Side-chain changes in a nanobody designed against a cyanobacterial coiled coil domain-containing protein

Target, a coiled coil domain-containing protein from Cyanobacteriota: MTLQNEKRQVYQDKVKAQLDKFNAQIDEMKAKANQAKADTALEYNNKLEEIYTKRDAAQAKLEELQKASEQAWGEMQVGFEKAWKELNTAFESAVAKLK

Starting nanobody, numbered sequentially: QVQLQESGGGLVQSGGSLRLSCAASRNITLFAEMGWYRQAPGNQRELVASIDFLDIIEYVDSVKGRFTISRDIAENTVYLQMNSLNPEDTAVYYCKGTDIEGDRPVDYWGKGTQVTVSS

In silico complex, binder last:
Amino acid sequence: MTLQNEKRQVYQDKVKAQLDKFNAQIDEMKAKANQAKADTALEYNNKLEEIYTKRDAAQAKLEELQKASEQAWGEMQVGFEKAWKELNTAFESAVAKLK
Amino acid sequence: QVQLQESGGGLVQSGGSLRLSCAASRNITLFAEMGWYRQAPGNQRELVASIDFLDIIEYVDSVKGRFTISRDIAENTVYLQMNSLNPEDTAVYYCKGTDIEGDRPVDYWGKGTQVTVSS
Repeated sequence: MTLQNEKRQVYQDKVKAQLDKFNAQIDEMKAKANQAKADTALEYNNKLEEIYTKRDAAQAKLEELQKASEQAWGEMQVGFEKAWKELNTAFESAVAKLK
Repeated sequence: QVQLQESGGGLVQSGGSLRLSCAASRNITLFAEMGWYRQAPGNQRELVASIDFLDIIEYVDSVKGRFTISRDIAENTVYLQMNSLNPEDTAVYYCKGTDIEGDRPVDYWGKGTQVTVSS
């Protein structure tokens, strides 16, 4: 019981730290978009909108995890991991375009 | 199609070391979890070590302090460093990757690599 609760808390803490890290990376991308030429800036901003949407979805899933009962934890964890995979994929796509 | 390919198995004397590698055909940061499992003849396949997308690592008690799981994102490869091997570590070692497809976890398995520890 205590060990399982500790593992869930570590998971939540690391997820929160990873989302904070992503927010910093998004800020860097936004700064690059502000410095880019008009056509490139539009592409950057379109990619940023997709990332914001997926970041907000991942944040919402983290909040569900934090409130989940023991019975619901596994389903909430899968839901978060899906949202995280989508966010990471969108970010990788945007980074590839910036190179 | 996701493919996992293990290598690094072989015959080693008790007390020796091996390093297993699992090369993935896709970016390993997109797996929810990857890990190593082993199966000796007549036994169920059991977890040895796992590492998830947050770098949270778990080991079965019998390998703690002797085995180390790690990953190299640039090479799309997960490793298992096995030190202080003993005959009870003899098994086929399988790499597993868990992906979230749709709304479900889906496991992908490698073909396995034999590790044999002689006394």

All structures and outcomes were predicted, and none was measured.

1. Isoleucine in place of Glu58 and threonine in place of Ile100: predicted binding deteriorated sharply versus the template (the best design so far, initially the starting nanobody). Glu58 in CDR2 had formed a salt bridge with target Lys7, while Ile100 in CDR3 had packed against target Val78, Glu81 and Lys82. The variant could not be placed reliably, perhaps through losing both charge pairing and hydrophobic bulk.

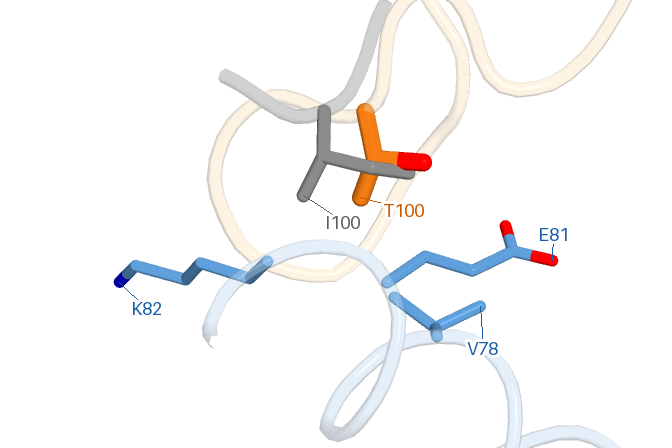
Threonine in place of Ile100 near target Val78, Glu81 and Lys82, with the old side chain gray, the new one orange and target residues blue. Dashes in these pictures mark polar contacts in a single prediction; the text counts only contacts that most of the models share.

2. The design with threonine in place of Asp52 and valine in place of Asp103 was predicted to underperform the template by far. Asp52 in CDR2 had only grazed target Tyr11, but Asp103 in CDR3 had paired with target Lys82, a salt bridge that valine cannot form. No dependable binding position emerged.

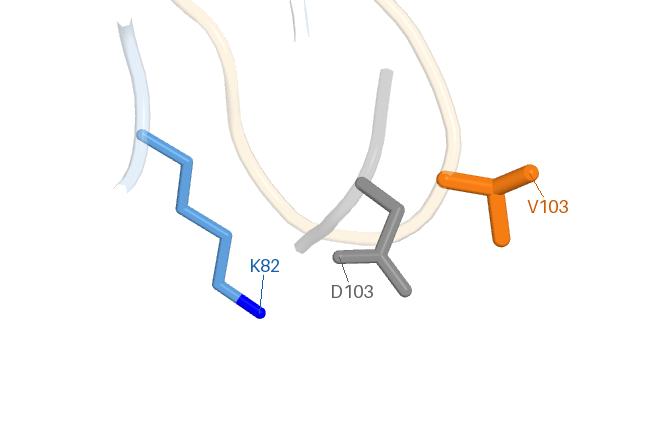
Valine in place of Asp103, overlaid on the template's pose, beside target Lys82.

3. For tyrosine in place of Asp99 and threonine in place of Ile100, the prediction was much worse binding. These CDR3 neighbors had both held target Lys85, Asp99 by a salt bridge and Ile100 by a backbone hydrogen bond. The new complex was uncertain, and either the lost charge or the smaller, more polar threonine could have been responsible.

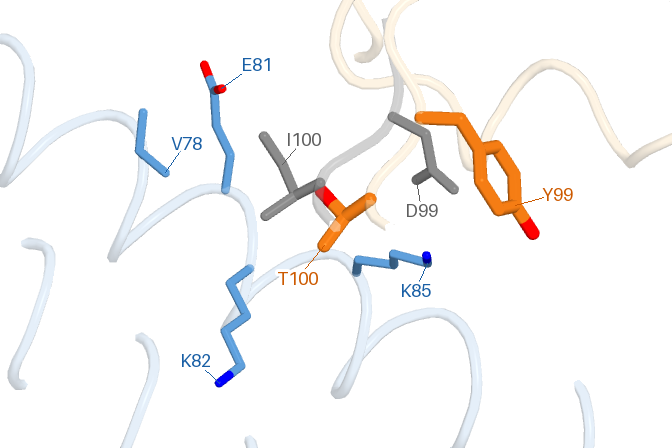
Tyrosine in place of Asp99 and threonine in place of Ile100, overlaid on the template's pose, with target Val78, Glu81, Lys82 and Lys85.

4. With glycine in place of Leu54 and serine in place of Asp99, predicted affinity decreased greatly. Leu54 in CDR2 had rested on target Tyr11, Lys14, Val15 and Gln18. Glycine offered no side chain to cover that patch, serine had no charge for target Lys85, and the pose was unresolved.

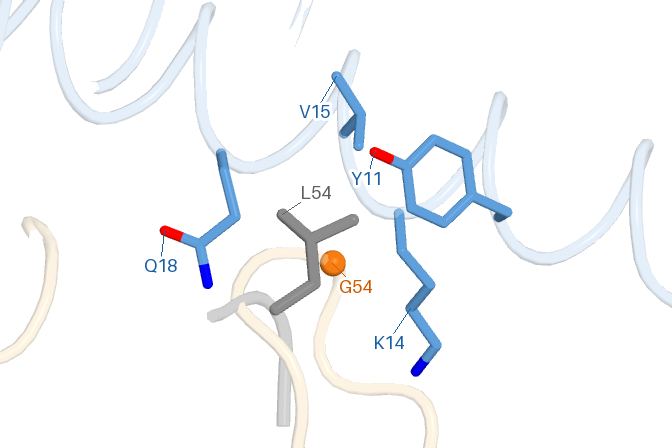
Glycine in place of Leu54, with target Tyr11, Lys14, Val15 and Gln18.

5. The nanobody carrying alanine in place of Asp52 and tyrosine in place of Gly102 fell far below the template in predicted binding. The original residues had only brushed target Tyr11 and Lys82, respectively, so their contacts did not explain why the variant could not be placed. CDR3 may have needed glycine's flexibility.

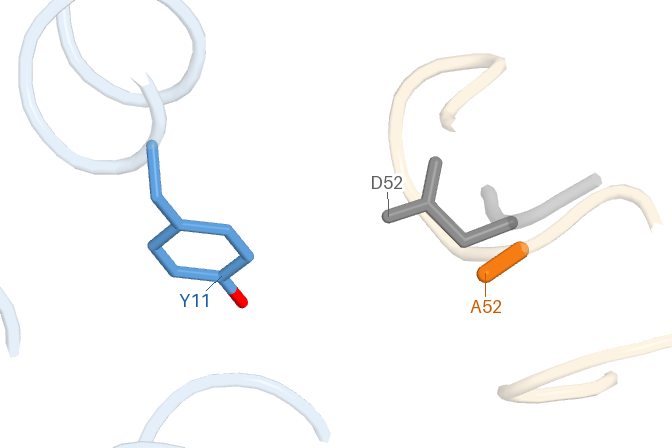
Alanine in place of Asp52, beside target Tyr11.

6. Glutamate in place of Phe53 and valine in place of Asp99: computed binding deteriorated severely. Phe53 in CDR2 had nestled among target Tyr11, Phe80, Glu81 and Trp84, a largely aromatic site that probably disfavored a carboxylate. Valine also removed the charge facing target Lys85, and no trustworthy complex resulted.

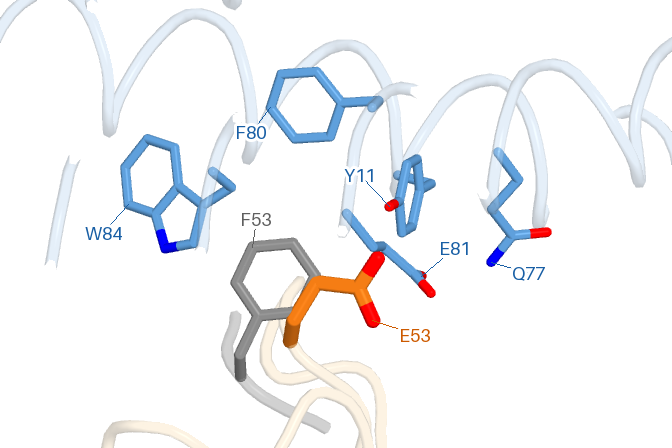
Glutamate in place of Phe53, overlaid on the template's pose, with target Tyr11, Phe80, Glu81 and Trp84.

7. The design with glutamine in place of Phe53 and arginine in place of Gly102 was expected to underperform the template badly. Glutamine, though neutral, lacked a ring for the target's aromatic site, and arginine brought positive charge to a position bordering target Lys82. Either could have left the pose undetermined.

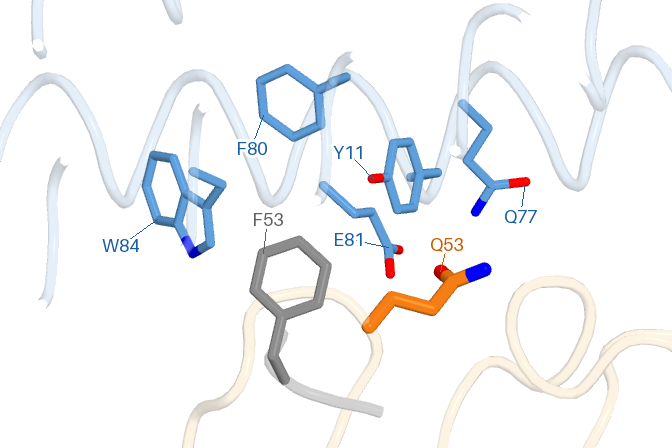
Glutamine in place of Phe53, with target Tyr11, Phe80, Glu81 and Trp84.

8. For serine in place of Thr29 and asparagine in place of Leu30, the prediction was better binding. In CDR1, Ser29 kept threonine's hydrogen bonds to target Asn88 and Glu92. Leu30 had merely packed against target Asn88, whereas Asn30 hydrogen-bonded to target Asn88 and Thr89 and lay against Lys85. An amide apparently suited this polar stretch of helix, and the design became the template.

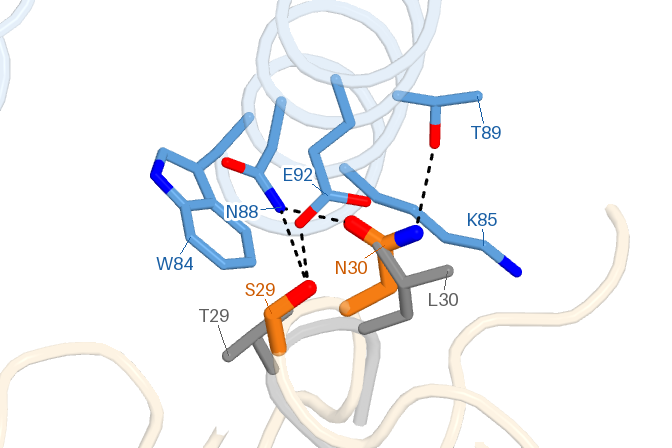
Serine in place of Thr29 and asparagine in place of Leu30, with target Lys85, Asn88, Thr89 and Glu92.

9. With proline in place of Ile56 and valine in place of Ile100, predicted affinity dropped steeply. Ile56 in CDR2 had packed against target Tyr11 and Lys14, and Ile100 against target Glu81 and Lys82. Proline may have distorted its loop, or valine may have been too short, but no reliable pose was available to tell.

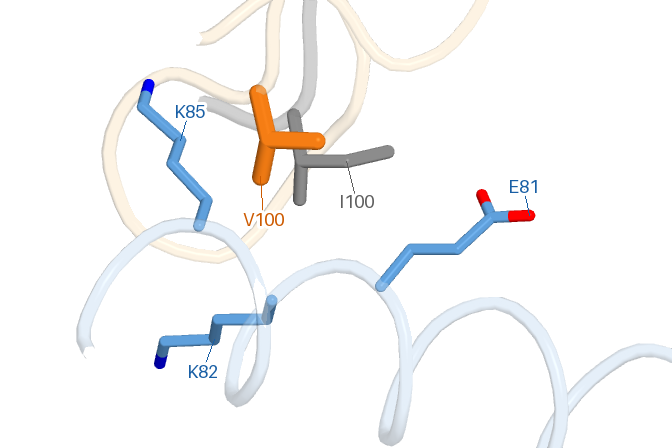
Valine in place of Ile100, overlaid on the template's pose, with target Glu81, Lys82 and Lys85.

10. The nanobody carrying leucine in place of Asn30 and aspartate in place of Gly102 trailed the template by far in predicted binding. Leu30 packed against target Asn88 without asparagine's hydrogen bonds, and Ser29 lost its own to target Asn88 and Glu92. Asp102 found no lasting contact. New packing of Asp99 and Asp103 on target Lys85 and Lys82, respectively, apparently did not compensate.

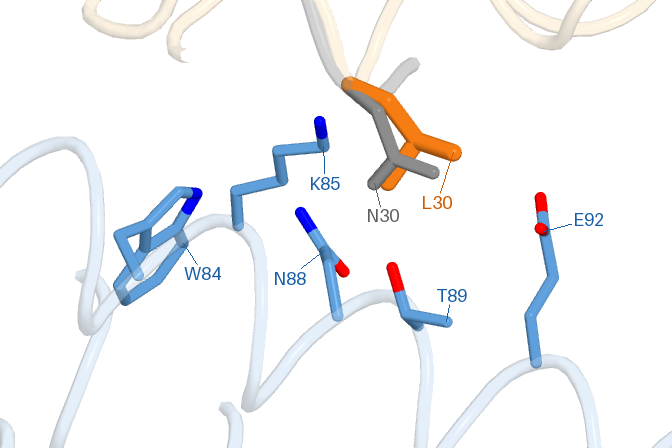
Leucine in place of Asn30, with target Lys85, Asn88, Thr89 and Glu92.

11. Histidine in place of Phe31 and glutamate in place of Ala32: predicted binding deteriorated greatly, leaving the complex undefined. Phe31 had made no steady target contact but may have supported CDR1. Ala32 had lightly touched target Glu81, which might have repelled a glutamate.

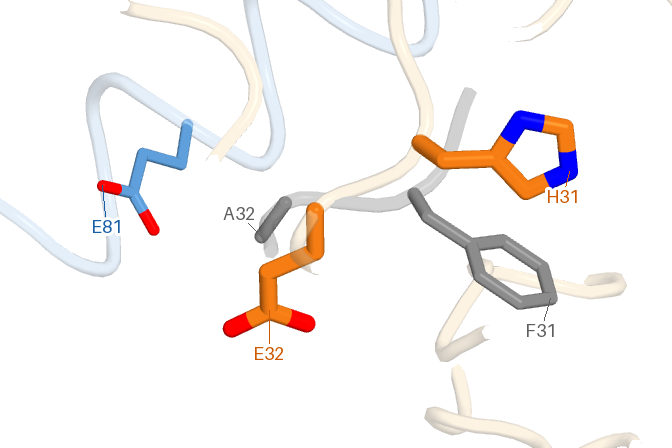
Histidine in place of Phe31 and glutamate in place of Ala32, with target Glu81.

12. The design with aspartate in place of Asn27 and serine in place of Asn30 was predicted to underperform the template. Asn27 in CDR1 had hydrogen-bonded to target Glu92, whereas Asp27 set a like charge beside it. Ser30, seemingly too short, only skimmed target Lys85 and Asn88, and Ser29 lost its bond to target Glu92.

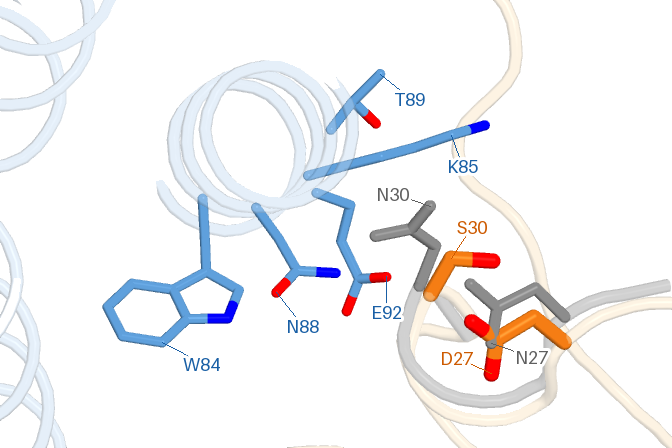
Aspartate in place of Asn27 and serine in place of Asn30, with target Lys85, Asn88, Thr89 and Glu92.

13. For valine in place of Ile100 and proline in place of Asp103, the prediction was far worse binding. Both original residues had engaged target Lys82, by packing and by a salt bridge, respectively. The changes shortened one side chain, removed the charge and may have constrained CDR3, and no credible pose was found.

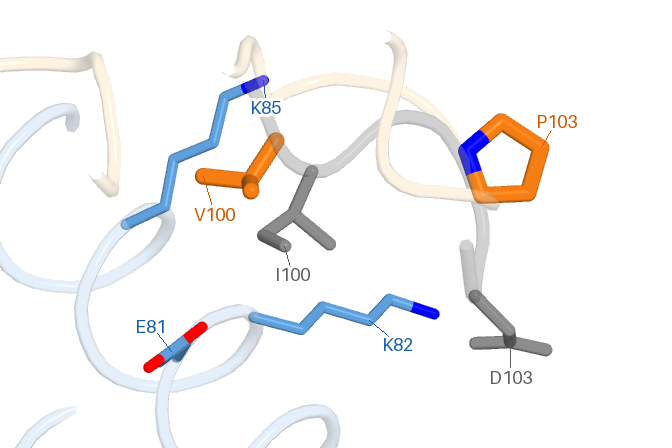
Valine in place of Ile100 and proline in place of Asp103, overlaid on the template's pose, with target Glu81, Lys82 and Lys85.

14. With arginine in place of Ala32 and asparagine in place of Asp52, predicted affinity increased. Where alanine had scarcely reached target Glu81, Arg32 packed against it and formed a salt bridge, the likeliest source of the gain. Asn52 made no steady contact, and Ile56 lost its packing on target Tyr11. This design became the template.

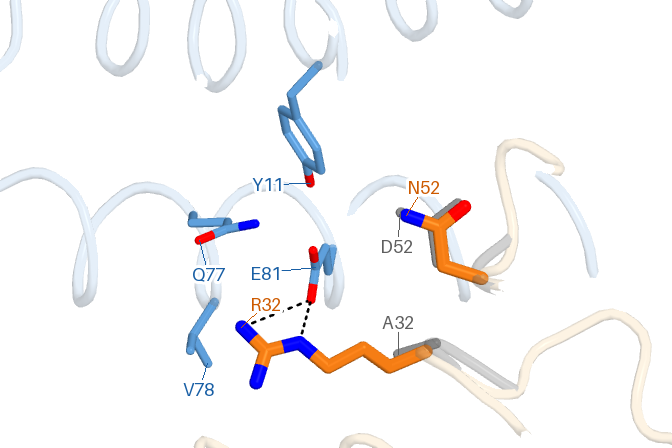
Arginine in place of Ala32 and asparagine in place of Asp52, with target Tyr11 and Glu81.

15. The nanobody carrying lysine in place of Phe53 and leucine in place of Ile100 fell well short of the template in predicted binding and could not be positioned reliably. Phe53 had packed against target Tyr11, Glu81 and Trp84, and lysine probably replaced its ring poorly. Leucine's different branching may also have fitted target Val78 and Lys82 less well.

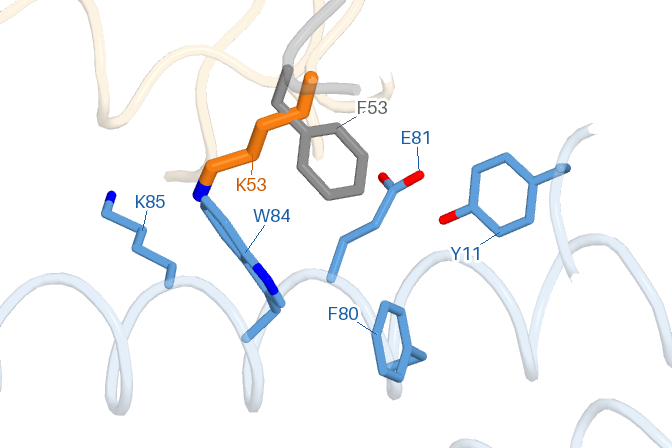
Lysine in place of Phe53, overlaid on the template's pose, with target Tyr11, Phe80, Glu81 and Trp84.

16. Valine in place of Leu54 and glutamate in place of Asp99: predicted binding improved over the template. Val54 still packed against target Lys14 and Val15 and exchanged Tyr11 for Gln18. The longer Glu99 kept the salt bridge to target Lys85 and added packing against it. Phe53 gained contact with target Val15, and Ile56 regained target Tyr11. Both changes preserved side-chain character, possibly refining the fit, and were retained.

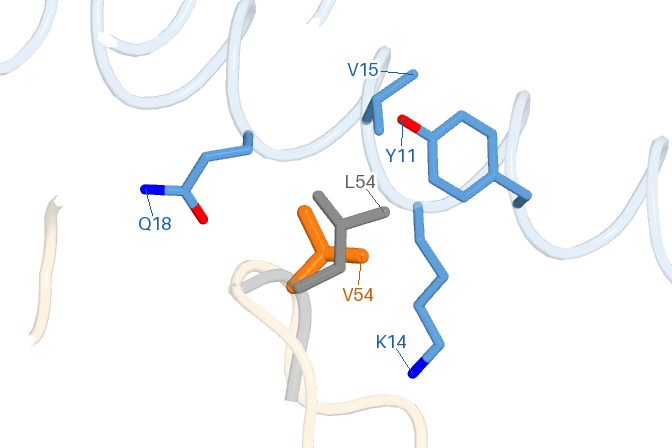
Valine in place of Leu54, with target Tyr11, Lys14, Val15 and Gln18.

Design 16, combining Ser29, Asn30, Arg32, Asn52, Val54 and Glu99, was the best overall and was predicted to bind far better than the starting nanobody, with a confidently modelled interface.

Final sequence: QVQLQESGGGLVQSGGSLRLSCAASRNISNFREMGWYRQAPGNQRELVASINFVDIIEYVDSVKGRFTISRDIAENTVYLQMNSLNPEDTAVYYCKGTEIEGDRPVDYWGKGTQVTVSS

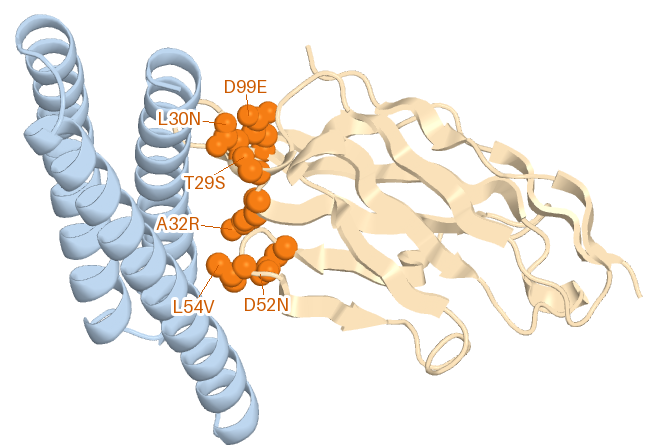
The whole final complex, with the target pale blue, the nanobody pale orange and side chains differing from the start as orange spheres.

Although paired changes left individual contributions uncertain, the predictions favored distinct chemistry in each loop. In CDR1, they favored neutral hydrogen-bonding residues at 27, 29 and 30 for target Asn88, Thr89 and Glu92, and arginine at 32 for target Glu81. In CDR2, they favored phenylalanine at 53 against target Tyr11, Phe80 and Trp84, with aliphatic residues at 54 and 56 covering the patch around target Lys14. In CDR3, they favored acidic residues at 99 and 103 for target Lys85 and Lys82, respectively, along with Ile100 and Pro105 against target Val78.

The predictions disfavored designs with acids at 27 or 32 facing the target's glutamates, polar or charged residues at 53, glycine at 54, proline at 56, neutral residues at 99 or 103, or any tested replacement of Ile100 or Gly102.